The site on this LysR substrate-binding domain protein from Burkholderiales posed a mixed chemical problem: a binder had to cover aromatic and aliphatic side chains, satisfy backbone hydrogen-bonding groups, and accommodate charges of both signs. All structures and outcomes here are model predictions, with no experiment behind them.

Target sequence: MTSSGYWASDSVAQYPELVTLPCYEWQHVMVVPRDHPLASVERVSLEQLAAEPLVSYHPSFTGRTRVDKAFAARHLTPNVVLEAIDSDVIKTYVRLGMGVGIVAEMAMREEPATSDLVARPLGALLGSNVTRIAFKRGAYLRNYVYAFSELLSERLSRKLIEKAMNGDSTDFGI

Starting minibinder, the first reference: MKLKKKLSGDDVVALIDDGEVSYIVVNLREEDGKIYAYAYSDEDSPEPIEREKETAKVVEKFLELNKK

Folding the sequences together gives this model.
Amino acid sequence: MTSSGYWASDSVAQYPELVTLPCYEWQHVMVVPRDHPLASVERVSLEQLAAEPLVSYHPSFTGRTRVDKAFAARHLTPNVVLEAIDSDVIKTYVRLGMGVGIVAEMAMREEPATSDLVARPLGALLGSNVTRIAFKRGAYLRNYVYAFSELLSERLSRKLIEKAMNGDSTDFGI
Amino acid sequence: MKLKKKLSGDDVVALIDDGEVSYIVVNLREEDGKIYAYAYSDEDSPEPIEREKETAKVVEKFLELNKK
């Protein structure tokens, strides 16, 4: 097994008809009321999270899989008391004192500084998620497709996309 | 701006989480010099609504920049 083999054999093989590139990364955050004991903890542990009632995404959602894998790797059984499909619902339950929320960081980006909720990054515990852009292999990409891609991520330059579409290796860095 | 109508397959991009099967499809097309776009989640692989919201913001910005 090699780290370069990771790109070629397992993940990419699920989508042989696609050309993919890393687009952006995101992490989960813990969400608690401002007065919650964990709000002042600088580095929350998985053991501390497992000891709390958790309000999380439904198990069928991608974000939930990352959380489940992290707890399983430490042989911890989280106490998930409520599950939701929308982070606004999760935040509502957290405000009601039902537990500690785990949401995608995007869900907290527009929270005002005066919010009754605080967010703490969980990337060190749960890892980051990489979102990839995908194009149909062999497609003729119009100029506006390139323009759209660059709006998603400044790293997605026309030259990088053209290189990937021309059949070069998928060994691209973020 | 979520629409169900299918557009050209050659103008389709997808957003896929690394190591997961869920994705968002963004359908783009041009007709008479105007650009049309919409995004939707794959029906068989649900997506956290936050990513749909973020993608929709990019689609809105893209459409605004291409308005005449």

Every replacement was in the binder, and each mutant was compared with the reference, the best design up to that point.

## Mutant 1

Isoleucine 16 to valine, isoleucine 49 to valine and phenylalanine 62 to methionine had a strongly negative predicted effect. Ile16 had touched target Tyr15, Ile49 target Asp86, and Phe62 target Tyr144, Phe148 and Leu151. Trimming all three may have cost packing, but the model could not place this mutant reliably.

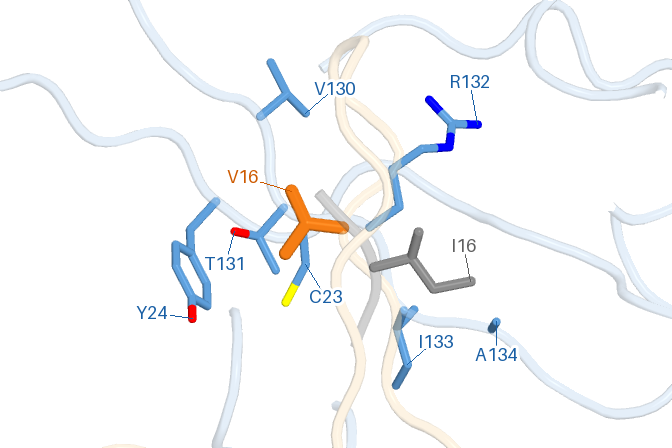
Isoleucine 16 to valine, overlaid on the reference pose near target Arg132 and Ala134, with the old side chain gray, the new orange and the target blue. Throughout, dashed lines are the polar contacts of just the one model drawn; some don't hold up in repeat predictions, and the text doesn't count them.

## Mutant 2

Leucine 15 to isoleucine with glutamate 50 to aspartate scored below the reference. The binder shifted, and strand residue 15 traded its packing against target Thr131, Ile133 and Leu152 for Val12. Asp50 kept the hydrogen bonds to target Tyr57 and Ser87 but no longer reached Ala107. Even with unchanged polarity, side-chain shape seemed to matter.

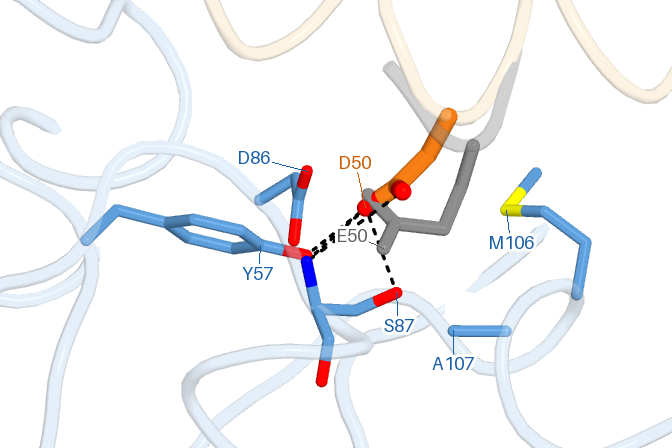
Glutamate 50 to aspartate, with target Tyr57, Ser87 and Ala107.

## Mutant 3

Predicted affinity fell with glutamate 30 to methionine and phenylalanine 62 to methionine. In a shifted pose, residue 30 lost its backbone hydrogen bond to target Tyr144, and Met62 touched target Phe148 and Leu151 but missed Tyr144. A flexible thioether may cover this aromatic patch less well than a ring.

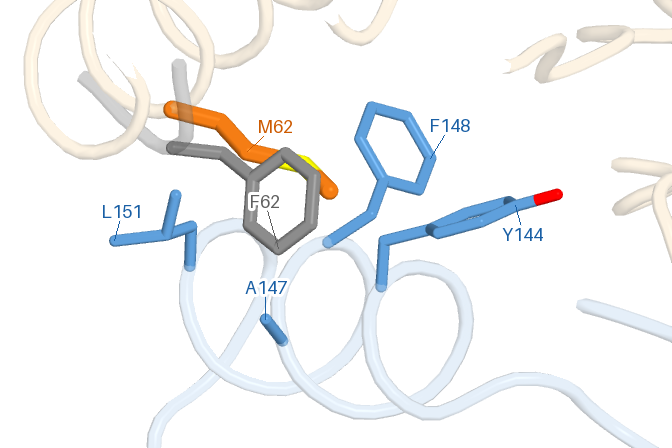
Phenylalanine 62 to methionine, with target Tyr144, Phe148 and Leu151.

## Mutant 4

Isoleucine 16 to methionine plus lysine 53 to valine was predicted to be deleterious. The binder docked differently, with Met16 near target Trp26 and Thr62 and its backbone pairing with target Arg132 gone. Uncharged Val53 could not replace the lysine's salt bridge to target Asp88.

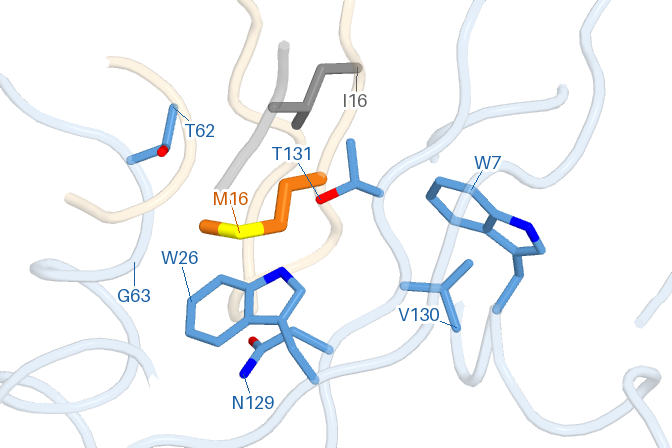
Isoleucine 16 to methionine near target Trp26 and Thr62, with the old binder overlaid on the new pose.

## Mutant 5

With isoleucine 16 to alanine, arginine 51 to lysine and lysine 57 to histidine, the model found binding less likely. The pose moved, and Ala16 only grazed the target, giving up both packing and backbone pairing. Residue 51 lost its faint contacts. His57, shorter than lysine and mostly neutral, lay against target Tyr24 instead of forming a salt bridge with Glu110.

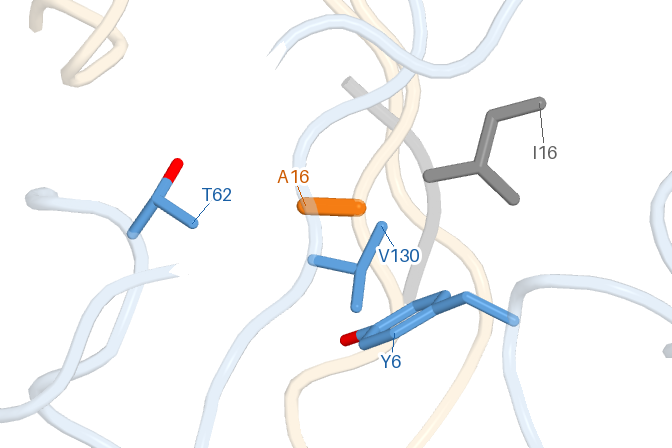
Isoleucine 16 to alanine near target Thr62 and Val130, with the old binder overlaid on the new pose.

## Mutant 6

Aspartate 18 to asparagine, leucine 28 to phenylalanine and isoleucine 35 to lysine together scored far below the reference. No dependable pose emerged. Asp18 had lain against target Arg132, while Leu28 and Ile35 had both touched target Tyr144. Removing an acid beside arginine or adding charge to a hydrophobic contact could each have hurt.

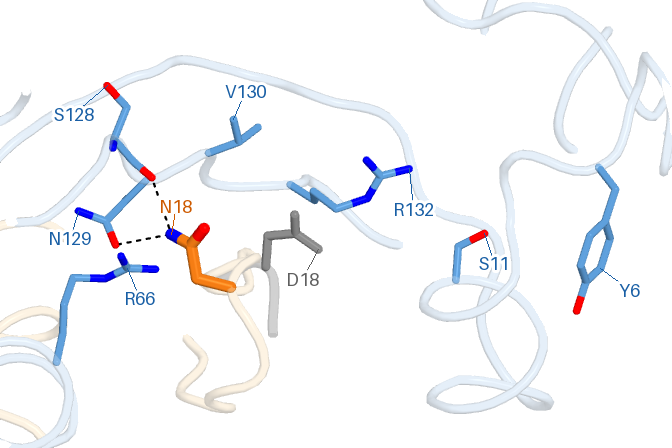
Aspartate 18 to asparagine, with target Val130 and Arg132.

## Mutant 7

Aspartate 17 to tyrosine and lysine 61 to alanine sharply lowered predicted affinity. Asp17 had hydrogen-bonded to target Thr131, and Lys61 had rested on target Leu151. A bulky ring might disrupt the first contact and a methyl fall short of the second, though the pose was too uncertain to tell.

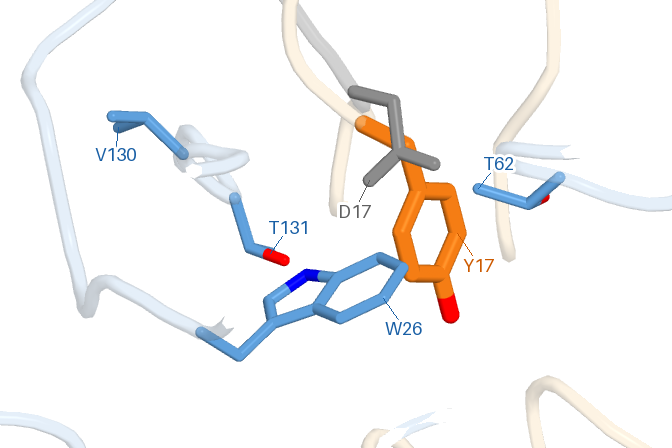
Aspartate 17 to tyrosine, with target Trp26, Thr62 and Thr131.

## Mutant 8

The predicted effect of glutamate 50 to methionine, lysine 61 to leucine and phenylalanine 62 to leucine was negative. As the binder shifted, Leu61 extended its position's packing from target Leu151 to Phe148 and Leu152, but Leu62 and Met50 held no stable contacts. Methionine lacked the carboxylate that had accepted hydrogen bonds from target Tyr57 and Ser87.

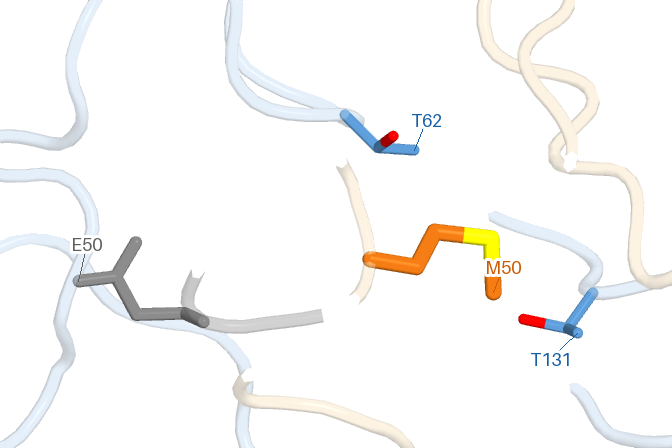
Glutamate 50 to methionine near target Thr62 and Thr131, with the old binder overlaid on the new pose.

## Mutant 9

Lysine 4 to glutamate, isoleucine 16 to phenylalanine and leucine 28 to phenylalanine scored above the reference, and all three were carried forward. Phe16 kept the backbone pairing and extended its packing beyond target Tyr15 to Thr20, Arg132 and Ala134, suggesting that a broad ring suited this surface. Previously unengaged, residue 4 now touched target Tyr15 and Leu18 and hydrogen-bonded to the backbone of Glu17, despite their like charges.

Phe28 kept leucine's partners, target Tyr144, Val145 and Phe148. Having also appeared in mutant 6, it evidently could be accommodated, but no single replacement could be credited.

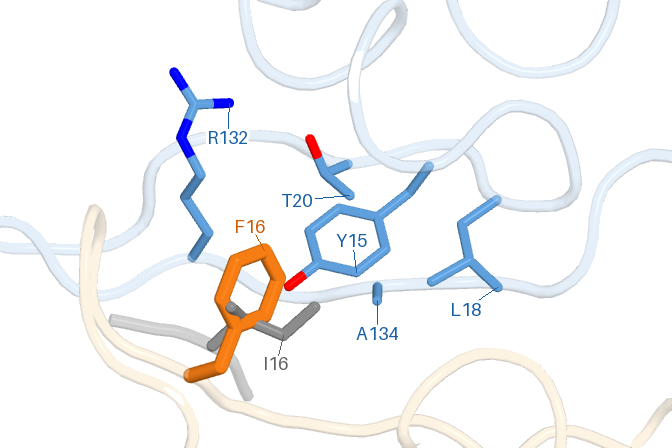
Isoleucine 16 to phenylalanine, with target Tyr15, Thr20, Arg132 and Ala134.

## Mutant 10

Phenylalanine 28 to glutamate with proline 48 to tyrosine was predicted to be highly deleterious. The model gave no trustworthy complex. A carboxylate amid target Tyr144, Val145 and Phe148 would probably be costly to desolvate, and losing Pro48 may have loosened the loop touching target Tyr57 and Phe61.

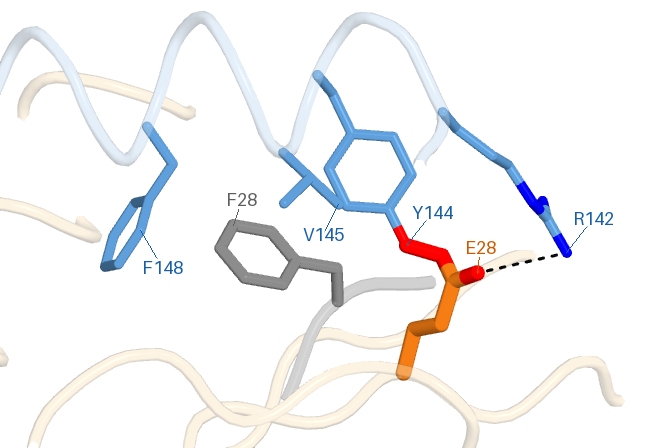
Phenylalanine 28 to glutamate, with target Tyr144, Val145 and Phe148.

## Mutant 11

Glycine 9 to leucine and glutamate 54 to aspartate made binding much less likely, by the model. Gly9 had only brushed target Lys136 and Ala139, while Glu54 had leaned on target Met106. With no reliable pose, those modest contacts left the large drop unexplained.

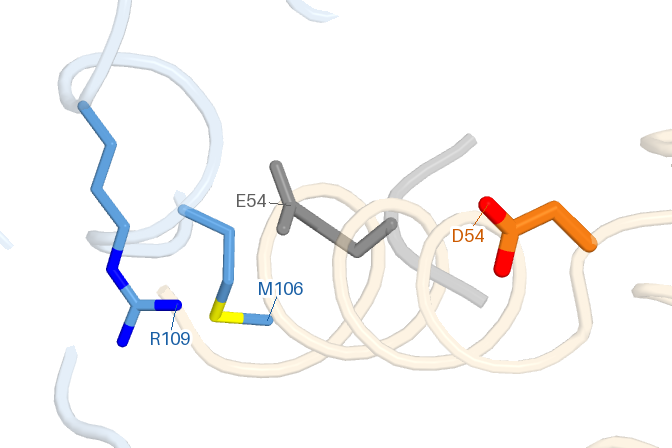
Glutamate 54 to aspartate, overlaid on the reference pose beside target Met106 and Arg109.

## Mutant 12

Aspartate 11 to asparagine, glutamate 50 to lysine and arginine 51 to isoleucine scored far below the reference. In the shifted complex, Asn11 still touched target Tyr144 but lost the hydrogen bond. Residue 50 let go of target Tyr57 and Ser87, and residue 51 of target Trp26 and Met106. Although target Asp86 had been nearby, lysine gained no salt bridge, suggesting that this spot favored a hydrogen-bond acceptor.

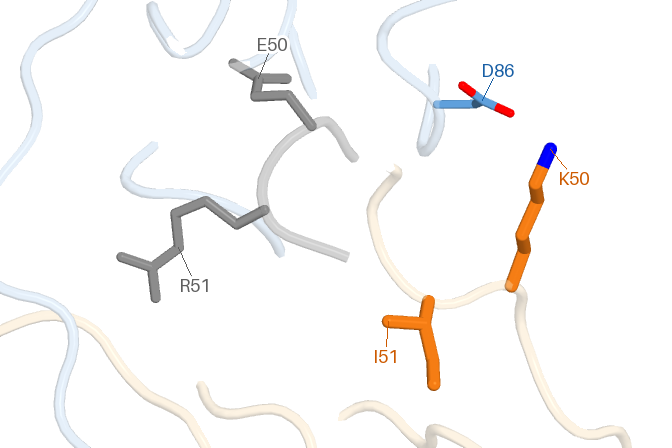
Glutamate 50 to lysine and arginine 51 to isoleucine near target Asp86, with the old binder overlaid on the new pose.

## Mutant 13

For glycine 9 to proline, phenylalanine 16 to tyrosine and arginine 51 to isoleucine, predicted affinity fell steeply. The binder could not be placed with confidence. Proline may have strained the loop, or branched Ile51 may have fitted poorly against target Trp26; Tyr16 added a hydroxyl to the ring that had covered target Arg132.

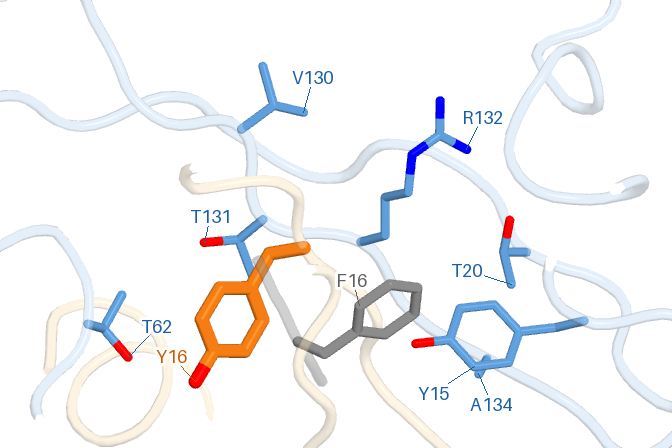
Phenylalanine 16 to tyrosine, overlaid on the reference pose near target Tyr15, Thr20 and Arg132.

## Mutant 14

Phenylalanine 16 to tyrosine with glutamate 20 to tyrosine was predicted to be about neutral, and the reference stayed. Tyr16 retained target Thr20 and Arg132, exchanging Tyr15 and Ala134 for Val12. Tyr20 only skimmed target Thr62, where glutamate had packed. Tyrosine at 16 thus looked tolerable, pointing to the other replacements in mutant 13.

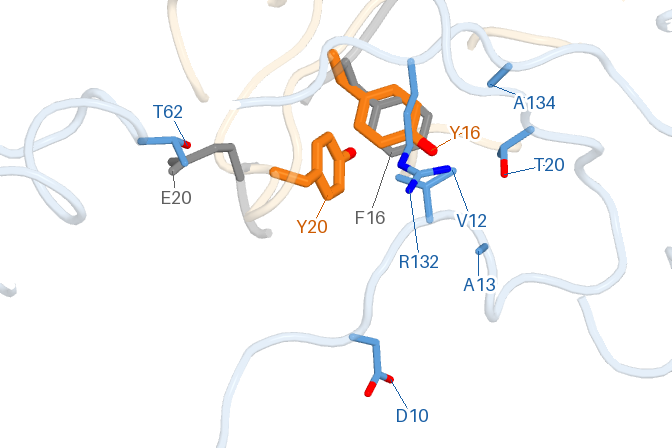
Phenylalanine 16 to tyrosine and glutamate 20 to tyrosine, with target Val12, Thr20, Thr62 and Arg132.

## Mutant 15

Alanine 14 to glycine with arginine 51 to glutamine had a positive predicted effect and became the reference. Gly14 preserved the backbone pairing with target Ala134, and neutral Gln51 kept target Trp26 while releasing Met106. Elsewhere, the backbones of binder Glu20 and Glu47 gained hydrogen bonds to target Gln14 and Thr62, respectively. The gain may have come from this resettling, since neither replacement added a contact itself.

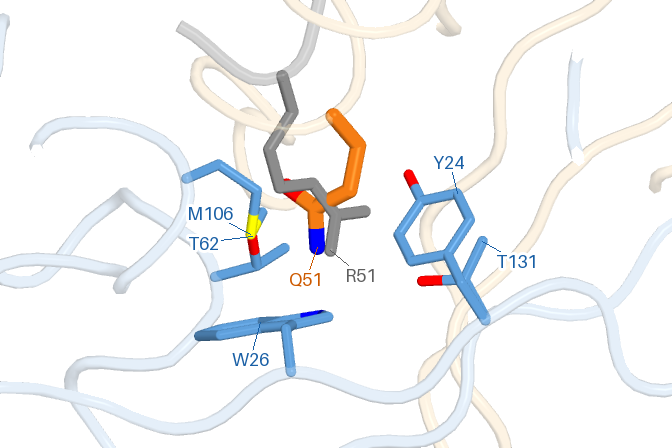
Arginine 51 to glutamine, with target Trp26 and Met106.

## What the predictions favored

The best design was mutant 15, carrying Glu4, Gly14, Phe16, Phe28 and Gln51. It scored far above the start, with a confidently modelled interface.

Final sequence: MKLEKKLSGDDVVGLFDDGEVSYIVVNFREEDGKIYAYAYSDEDSPEPIEQEKETAKVVEKFLELNKK

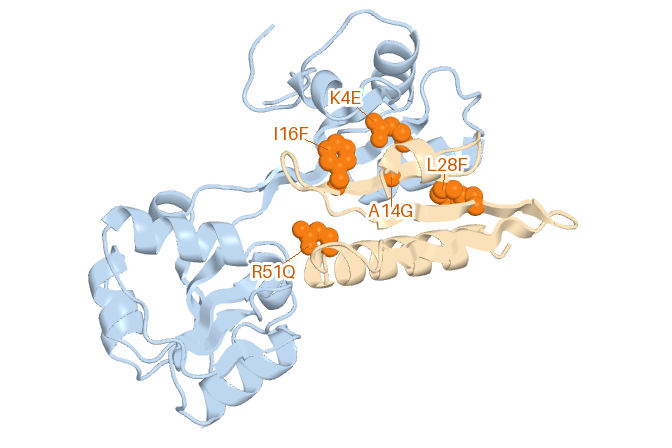
The final complex, with the target pale blue, the binder pale orange and side chains differing from the start as orange spheres.

The predictions favored a binder strand pairing through positions 14, 16 and 18 with target Ala134, Arg132 and Val130, with an aromatic ring at 16. They favored hydrophobic cover for target Tyr144, Phe148 and Leu151, led by binder Phe28 and Phe62. On the polar side, they favored binder Glu50 accepting hydrogen bonds from target Tyr57 and Ser87, Asp17 bonding to target Thr131, and lysines at 53 and 57 facing target Asp88 and Glu110.

Because replacements always came in groups, the warnings are tentative: the model disfavored designs with non-aromatic replacements at 16 or 62, charge at 28 or 35, isoleucine at 51, or the loss of Gly9 or Glu50.